# Point mutations in a minibinder against a Prevotella BFN domain protein

The binder covered a broad surface of the target, a BFN domain-containing protein from an unclassified Prevotella. That surface comprised two exposed strand edges and the neighbouring helices, where hydrophobic patches lay among charged side chains. The 71-residue minibinder paired its third strand with one edge and its sixth strand with the other.

Target sequence: MDKTRLYIKGVTQLRQFGNIGLIVLTDADQTKHLSMPCNMDRLYDLEGFFKKRHTSVDALISVLWTIIRDHTGAPYEVHVTDVSSGKYRMELQDVEKSIAYKLEPTAAITLAAVADLPIYISPQLFDIQGVDYNPDNEKMSLPLNVLSYELLENALRRAVKDEDYRMAMAIKQEMDNRKK

Starting binder sequence: RRRYRFSDDWWIEELDDGRWVVYFDLGSIIRAARVEEDEDDRGRRFRRYFDEDGELLFWIFDDDDLRRRRR

All structures were modelled, and every binding outcome was predicted from them, not measured. Each mutant was made from, and compared with, the working design, meaning the best design up to that point.

## 1. Aspartate in place of Phe24

Aspartate in place of Phe24, in the binder's third strand, was predicted to destabilize the complex severely. The phenylalanine had rested against target Leu14, Phe17, Met140 and Leu142 while its backbone paired with Met140. The mutant could not be placed reliably on the target, probably because this hydrophobic site accommodated a charge poorly. Phe24 was retained.

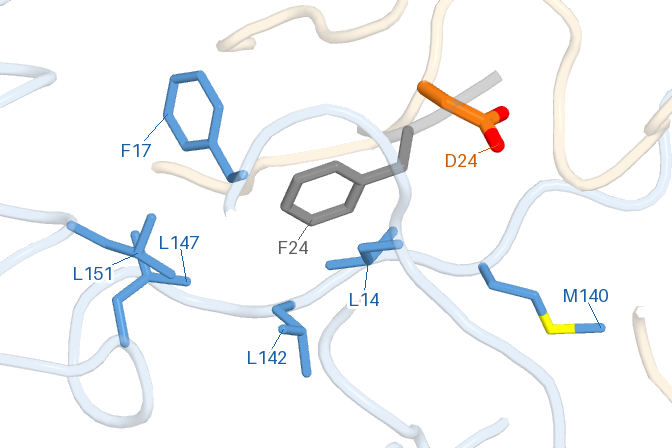
Aspartate (orange) in place of Phe24 (gray), with target residues including Leu14, Phe17, Met140 and Leu142 in blue. These views use one predicted model apiece and draw its polar contacts as dashes; the discussion ignores those that don't recur across predictions.

## 2. Tyrosine in place of Phe46

With tyrosine in place of Phe46, in the fifth strand, predicted binding was improved. The phenylalanine had lain against target Lys51. Tyrosine preserved that contact and also packed against and hydrogen-bonded to target Glu47, suggesting that a ring with a polar tip suited this charged helix face. The mutant became the working design.

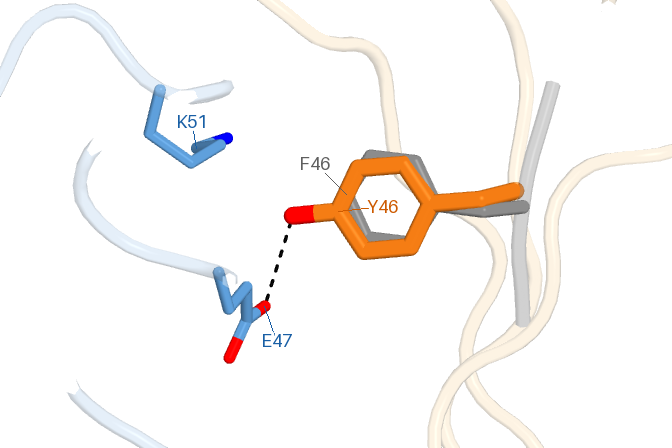
Tyrosine in place of Phe46, with target Glu47 and Lys51.

## 3. Tryptophan in place of Phe6, alanine in place of Tyr46

Tryptophan in place of Phe6, in the first strand, together with alanine in place of Tyr46 was predicted to be deleterious. Tryptophan still met target Ala155 and Arg158, but the backbone hydrogen bond to Arg158 disappeared. Alanine gave up the contacts with target Glu47 and Lys51 and only grazed Phe50. Either loss could have contributed, and neither mutation was kept.

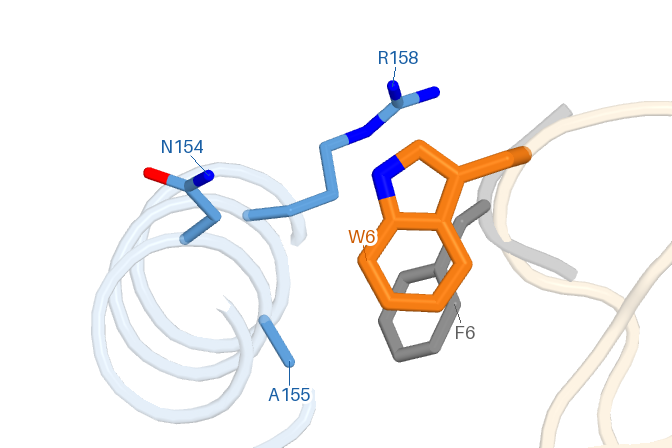
Tryptophan in place of Phe6, with target Asn154, Ala155 and Arg158.

## 4. Isoleucine in place of Leu66

Isoleucine in place of Leu66, in the binder's helix, was predicted to be neutral. Leucine had leaned on target Lys9 and Gln30, whereas isoleucine only brushed Gln30, so that packing seemed to contribute little. The working design kept leucine.

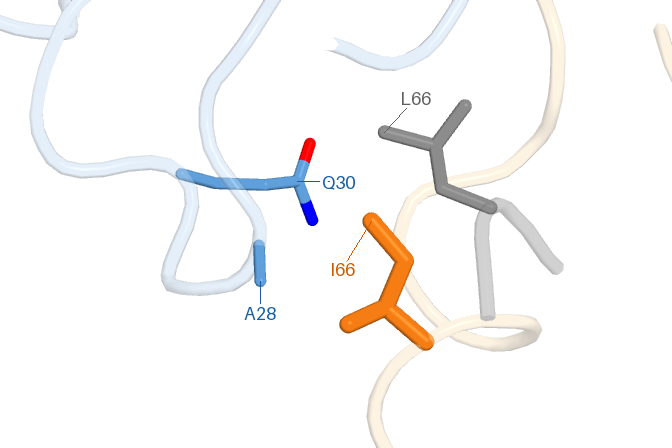
Isoleucine in place of Leu66, with target Ala28 and Gln30 and the earlier binder superposed on the new pose.

## 5. Histidine in place of Phe24, asparagine in place of Asp41

The mutant with histidine in place of Phe24 and asparagine in place of Asp41 was predicted to bind more weakly. Histidine maintained the backbone pairing with target Met140 but lost the packing against Leu14, Phe17, Met140 and Leu142. Asparagine, in a binder loop, reproduced the aspartate's contacts with target Phe50 and Lys52. The smaller, more polar ring at position 24 was thus the likelier cause, although it was not tested alone. Both mutations were discarded.

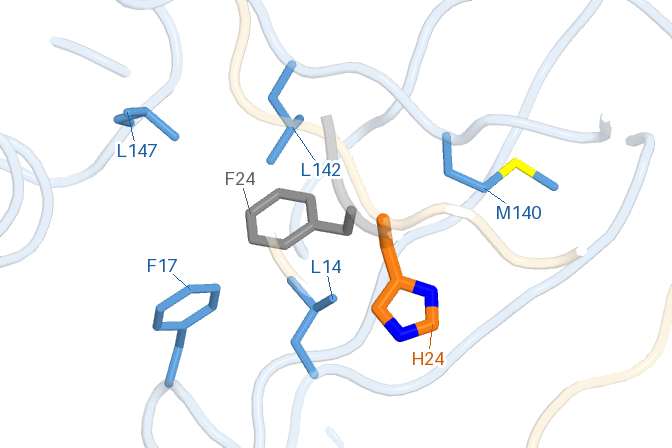
Histidine in place of Phe24, with target Leu14, Phe17, Met140, Leu142 and Leu147.

## 6. Leucine in place of Ile30

Leucine in place of Ile30, in the loop after the third strand, was predicted to impair binding. Isoleucine had packed against target Glu138, while leucine made only glancing contact with target Thr12 and Gln13. Moving the side chain's branch point may have altered how the loop sat. Ile30 stayed.

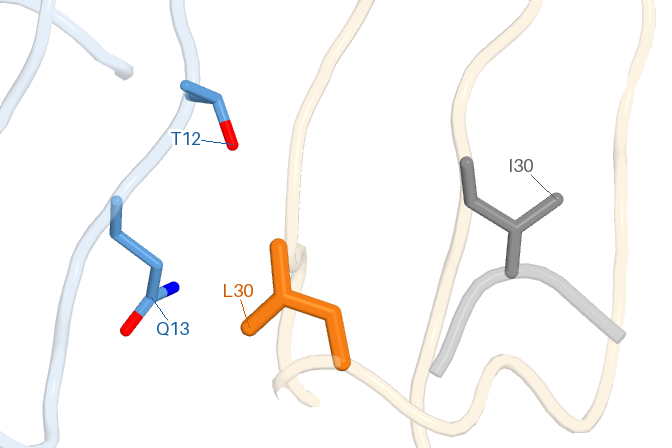
Leucine in place of Ile30, with target Thr12 and Gln13 and the earlier binder superposed on the new pose.

## 7. Tryptophan in place of Arg70

Tryptophan in place of Arg70, near the binder's C terminus, left predicted binding essentially unchanged. Arginine had made no lasting contact, and tryptophan reached target Tyr7. An aromatic contact from a possibly mobile tail appeared to add little, and the mutation was not adopted.

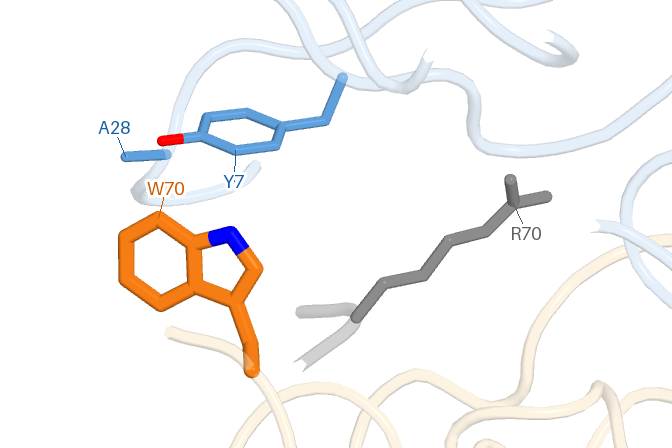
Tryptophan in place of Arg70, with target Tyr7 and Ala28 and the earlier binder superposed on the new pose.

## 8. Glutamate in place of Asp9

Glutamate in place of Asp9, in the loop between the first two strands, was predicted to be neutral. Aspartate had skimmed target Gln16, and the longer glutamate lay against target Phe17. An acidic side chain probably gained little from an aromatic neighbour. Asp9 was retained.

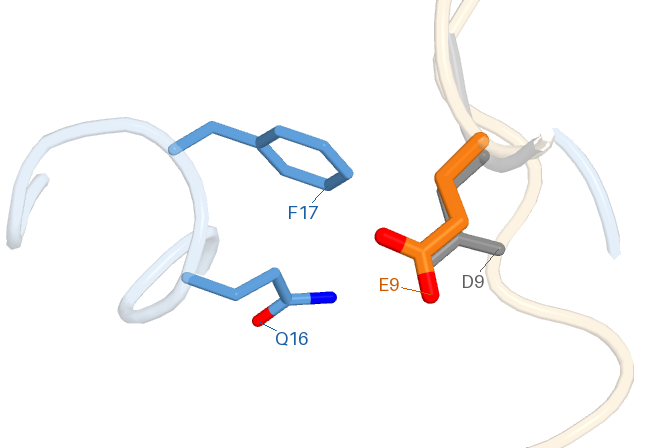
Glutamate in place of Asp9, with target Gln16 and Phe17.

## 9. Lysine in place of Glu39, isoleucine in place of Arg48

With lysine in place of Glu39 and isoleucine in place of Arg48, in the fourth and fifth strands, predicted binding was sharply reduced. Position 39 lost its backbone hydrogen bond to target Lys51. Isoleucine touched that lysine but could not replace the arginine's salt bridge to target Glu47. Nearby, binder Asp38 lost its salt bridge to target Lys51, and binder Asp40 and Asp41 lost contacts with target Phe50. Poorer charge matching along this target helix was a plausible cause, though the two mutations were not separated. Both were dropped.

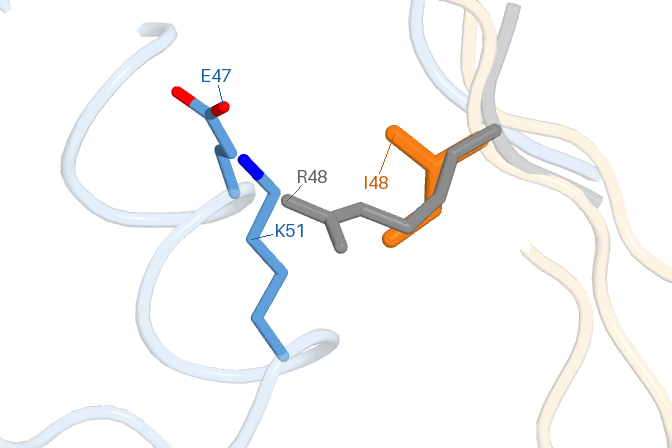
Isoleucine in place of Arg48, with target Glu47 and Lys51.

## 10. Asparagine in place of Phe61, proline in place of Asp62

Asparagine in place of Phe61 and proline in place of Asp62, at the end of the sixth strand, were predicted to destabilize the complex greatly. Phe61 had paired its backbone with target Lys9 and packed against Lys9 and Phe50, while binder Asp62 had scarcely reached the target. Modelling gave no trustworthy binding arrangement for the mutant. Removal of the ring, distortion of the strand end by proline, or both may have been responsible. The working design was kept.

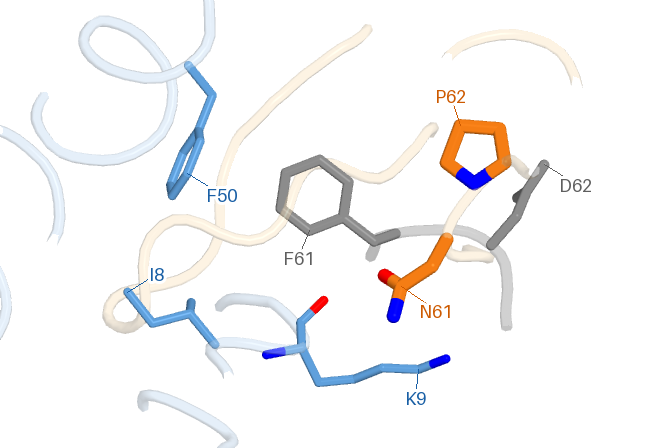
Asparagine and proline in place of Phe61 and Asp62, superposed on the earlier design's pose, with target Ile8, Lys9 and Phe50.

## 11. Alanine in place of Arg19

Alanine in place of Arg19, in the third strand, was predicted to be deleterious. Arginine had hydrogen-bonded to the backbone of target Asp127, Ile128 and Gly130 and lain against Ile128. Alanine made no persistent contact, which suggested that the carbonyls at this helix end called for a long hydrogen-bond donor. Arg19 was retained.

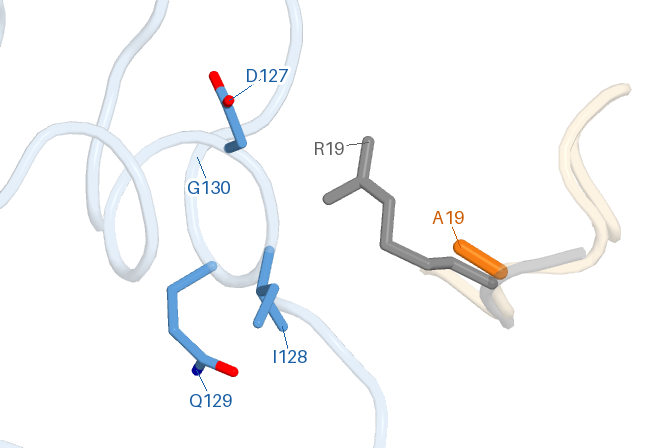
Alanine in place of Arg19, with target Asp127, Ile128, Gln129 and Gly130.

## 12. Tryptophan in place of Arg69

The mutant carrying tryptophan in place of Arg69, in the binder's tail, was predicted to bind about as tightly as the working design. It removed a positive charge from beside target Arg5 but formed no stable contact of its own. Any repulsion there was presumably weak, and the mutation was not kept.

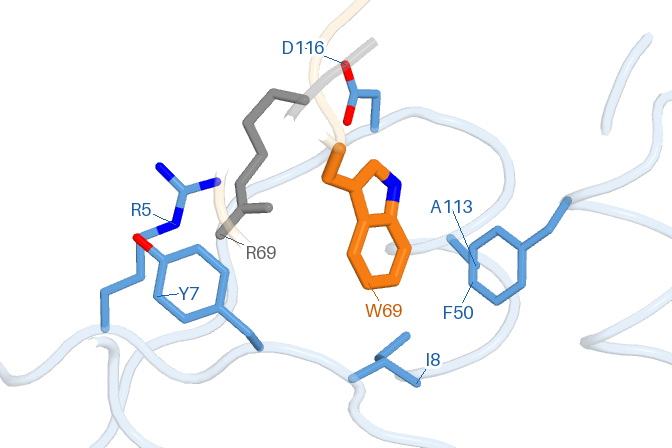
Tryptophan in place of Arg69, with target residues including Arg5, Tyr7 and Ile8.

## 13. Phenylalanine in place of Ile60, tyrosine in place of Phe61

Phenylalanine in place of Ile60 and tyrosine in place of Phe61, both in the sixth strand, were predicted to stabilize the complex. Isoleucine had packed only against target Lys9, whereas phenylalanine also covered Gly10, Thr12, Val24 and Asn137. Tyrosine preserved the backbone hydrogen bonds with target Lys9 but, in this model, lost the packing against Lys9 and Phe50. Wider coverage from position 60 was a plausible source of the gain, although neither mutation was tested alone. Both entered the working design.

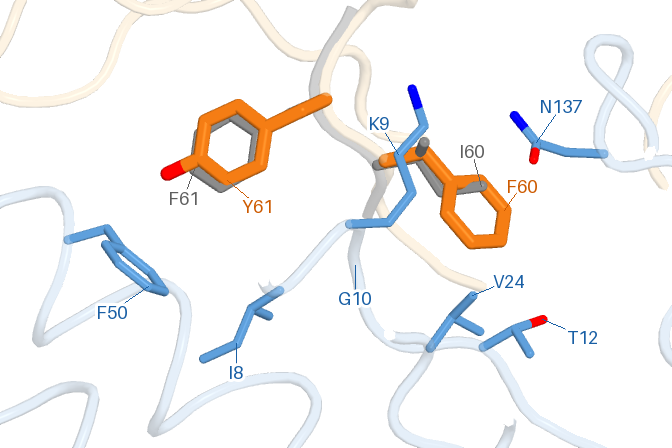
Phenylalanine and tyrosine in place of Ile60 and Phe61, with target Lys9, Gly10, Thr12, Val24, Phe50 and Asn137.

## 14. Phenylalanine in place of Trp59

Phenylalanine in place of Trp59, in the sixth strand, was predicted to impair binding. Tryptophan had sat among target Gly10, Val11, Leu43, Leu46, Glu47 and Phe50 and donated a hydrogen bond to the Leu43 backbone. Phenylalanine kept most of these contacts but lost Leu46 and that hydrogen bond. The pocket therefore seemed to favor the indole's size and NH group, and Trp59 stayed.

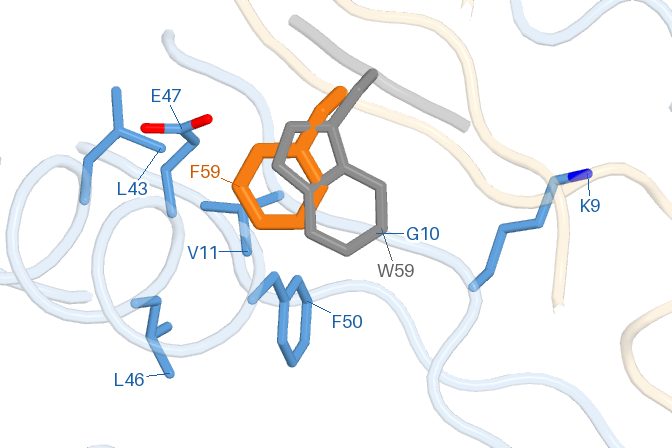
Phenylalanine in place of Trp59, with target Gly10, Val11, Leu43, Leu46, Glu47 and Phe50.

## 15. Methionine in place of Phe58

Methionine in place of Phe58, also in the sixth strand, was predicted to be beneficial. Both side chains lay against target Thr12, so the local contacts did not explain the gain. Among the shifts elsewhere, binder Asp25 gained a salt bridge to target Lys139, while binder Arg31 lost one to target Glu138. Methionine was carried into the working design.

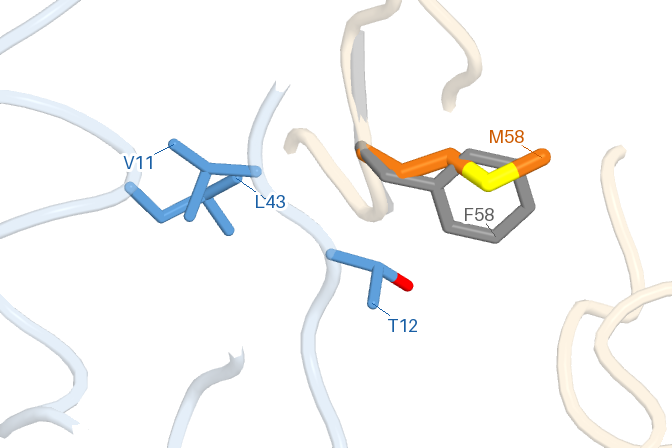
Methionine in place of Phe58, with target Val11, Thr12 and Leu43.

## 16. Isoleucine in place of Leu66

Isoleucine in place of Leu66, now in the updated working design, left predicted binding about the same. This time isoleucine preserved the contacts with target Lys9 and Gln30 and added Tyr7. The position appeared indifferent to the choice between these isomers, and leucine remained.

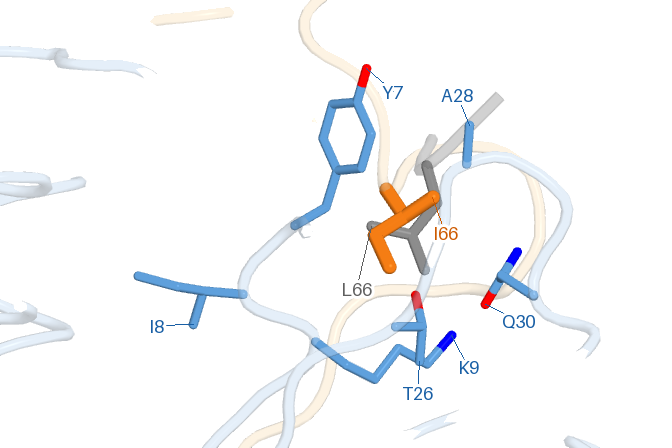
Isoleucine in place of Leu66, with target residues including Tyr7, Lys9 and Gln30.

## 17. Proline in place of Arg31, phenylalanine in place of Asp41

With proline in place of Arg31 and phenylalanine in place of Asp41, both in loops, predicted binding was reduced. Neither side chain at position 31 engaged the target consistently, but nearby binder Ile29 lost its packing against target Leu14 and Phe17. Phenylalanine kept the backbone pairing with target Phe50 and exchanged the aspartate's salt bridge to Arg53 for packing against Phe50 and Lys52. The lost charge pair or a reshaped loop could have accounted for the result. Neither mutation was adopted.

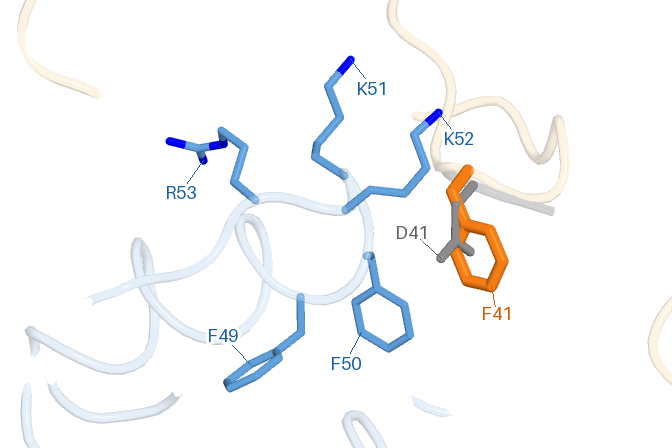
Phenylalanine in place of Asp41, with target Phe49, Phe50, Lys51, Lys52 and Arg53.

## The final design and the target's preferences

Mutant 15 was the best design overall and was predicted to bind much more tightly than the starting binder. It carried tyrosine in place of Phe46, methionine in place of Phe58, phenylalanine in place of Ile60 and tyrosine in place of Phe61.

Final binder sequence: RRRYRFSDDWWIEELDDGRWVVYFDLGSIIRAARVEEDEDDRGRRYRRYFDEDGELLMWFYDDDDLRRRRR

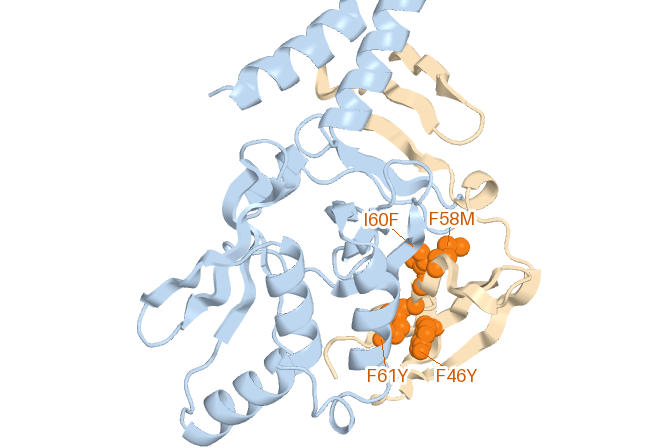
The final complex, with the target in pale blue, the binder in pale orange and the side chains that differ from the start as orange spheres.

The predictions favored a binder that paired with both target strand edges and set large hydrophobic side chains beside them. On the third strand, this meant phenylalanine at position 24, supported by arginine at 19 reaching the target backbone. On the sixth, it meant methionine at 58, tryptophan at 59, and phenylalanine and tyrosine together at 60 and 61. Along the target helix bearing Glu47, Lys51 and Arg53, they favored polar partners: tyrosine at binder position 46 and, on the weaker evidence of double mutants, arginine at 48.

The predictions argued against polar or charged residues at binder position 24, smaller side chains at 19 or 59, and leucine at 30. Both proline-containing mutants also fared worse, though each carried a second mutation. The substitutions tried at 9, 66, 69 and 70 made little predicted difference, even when they added a contact.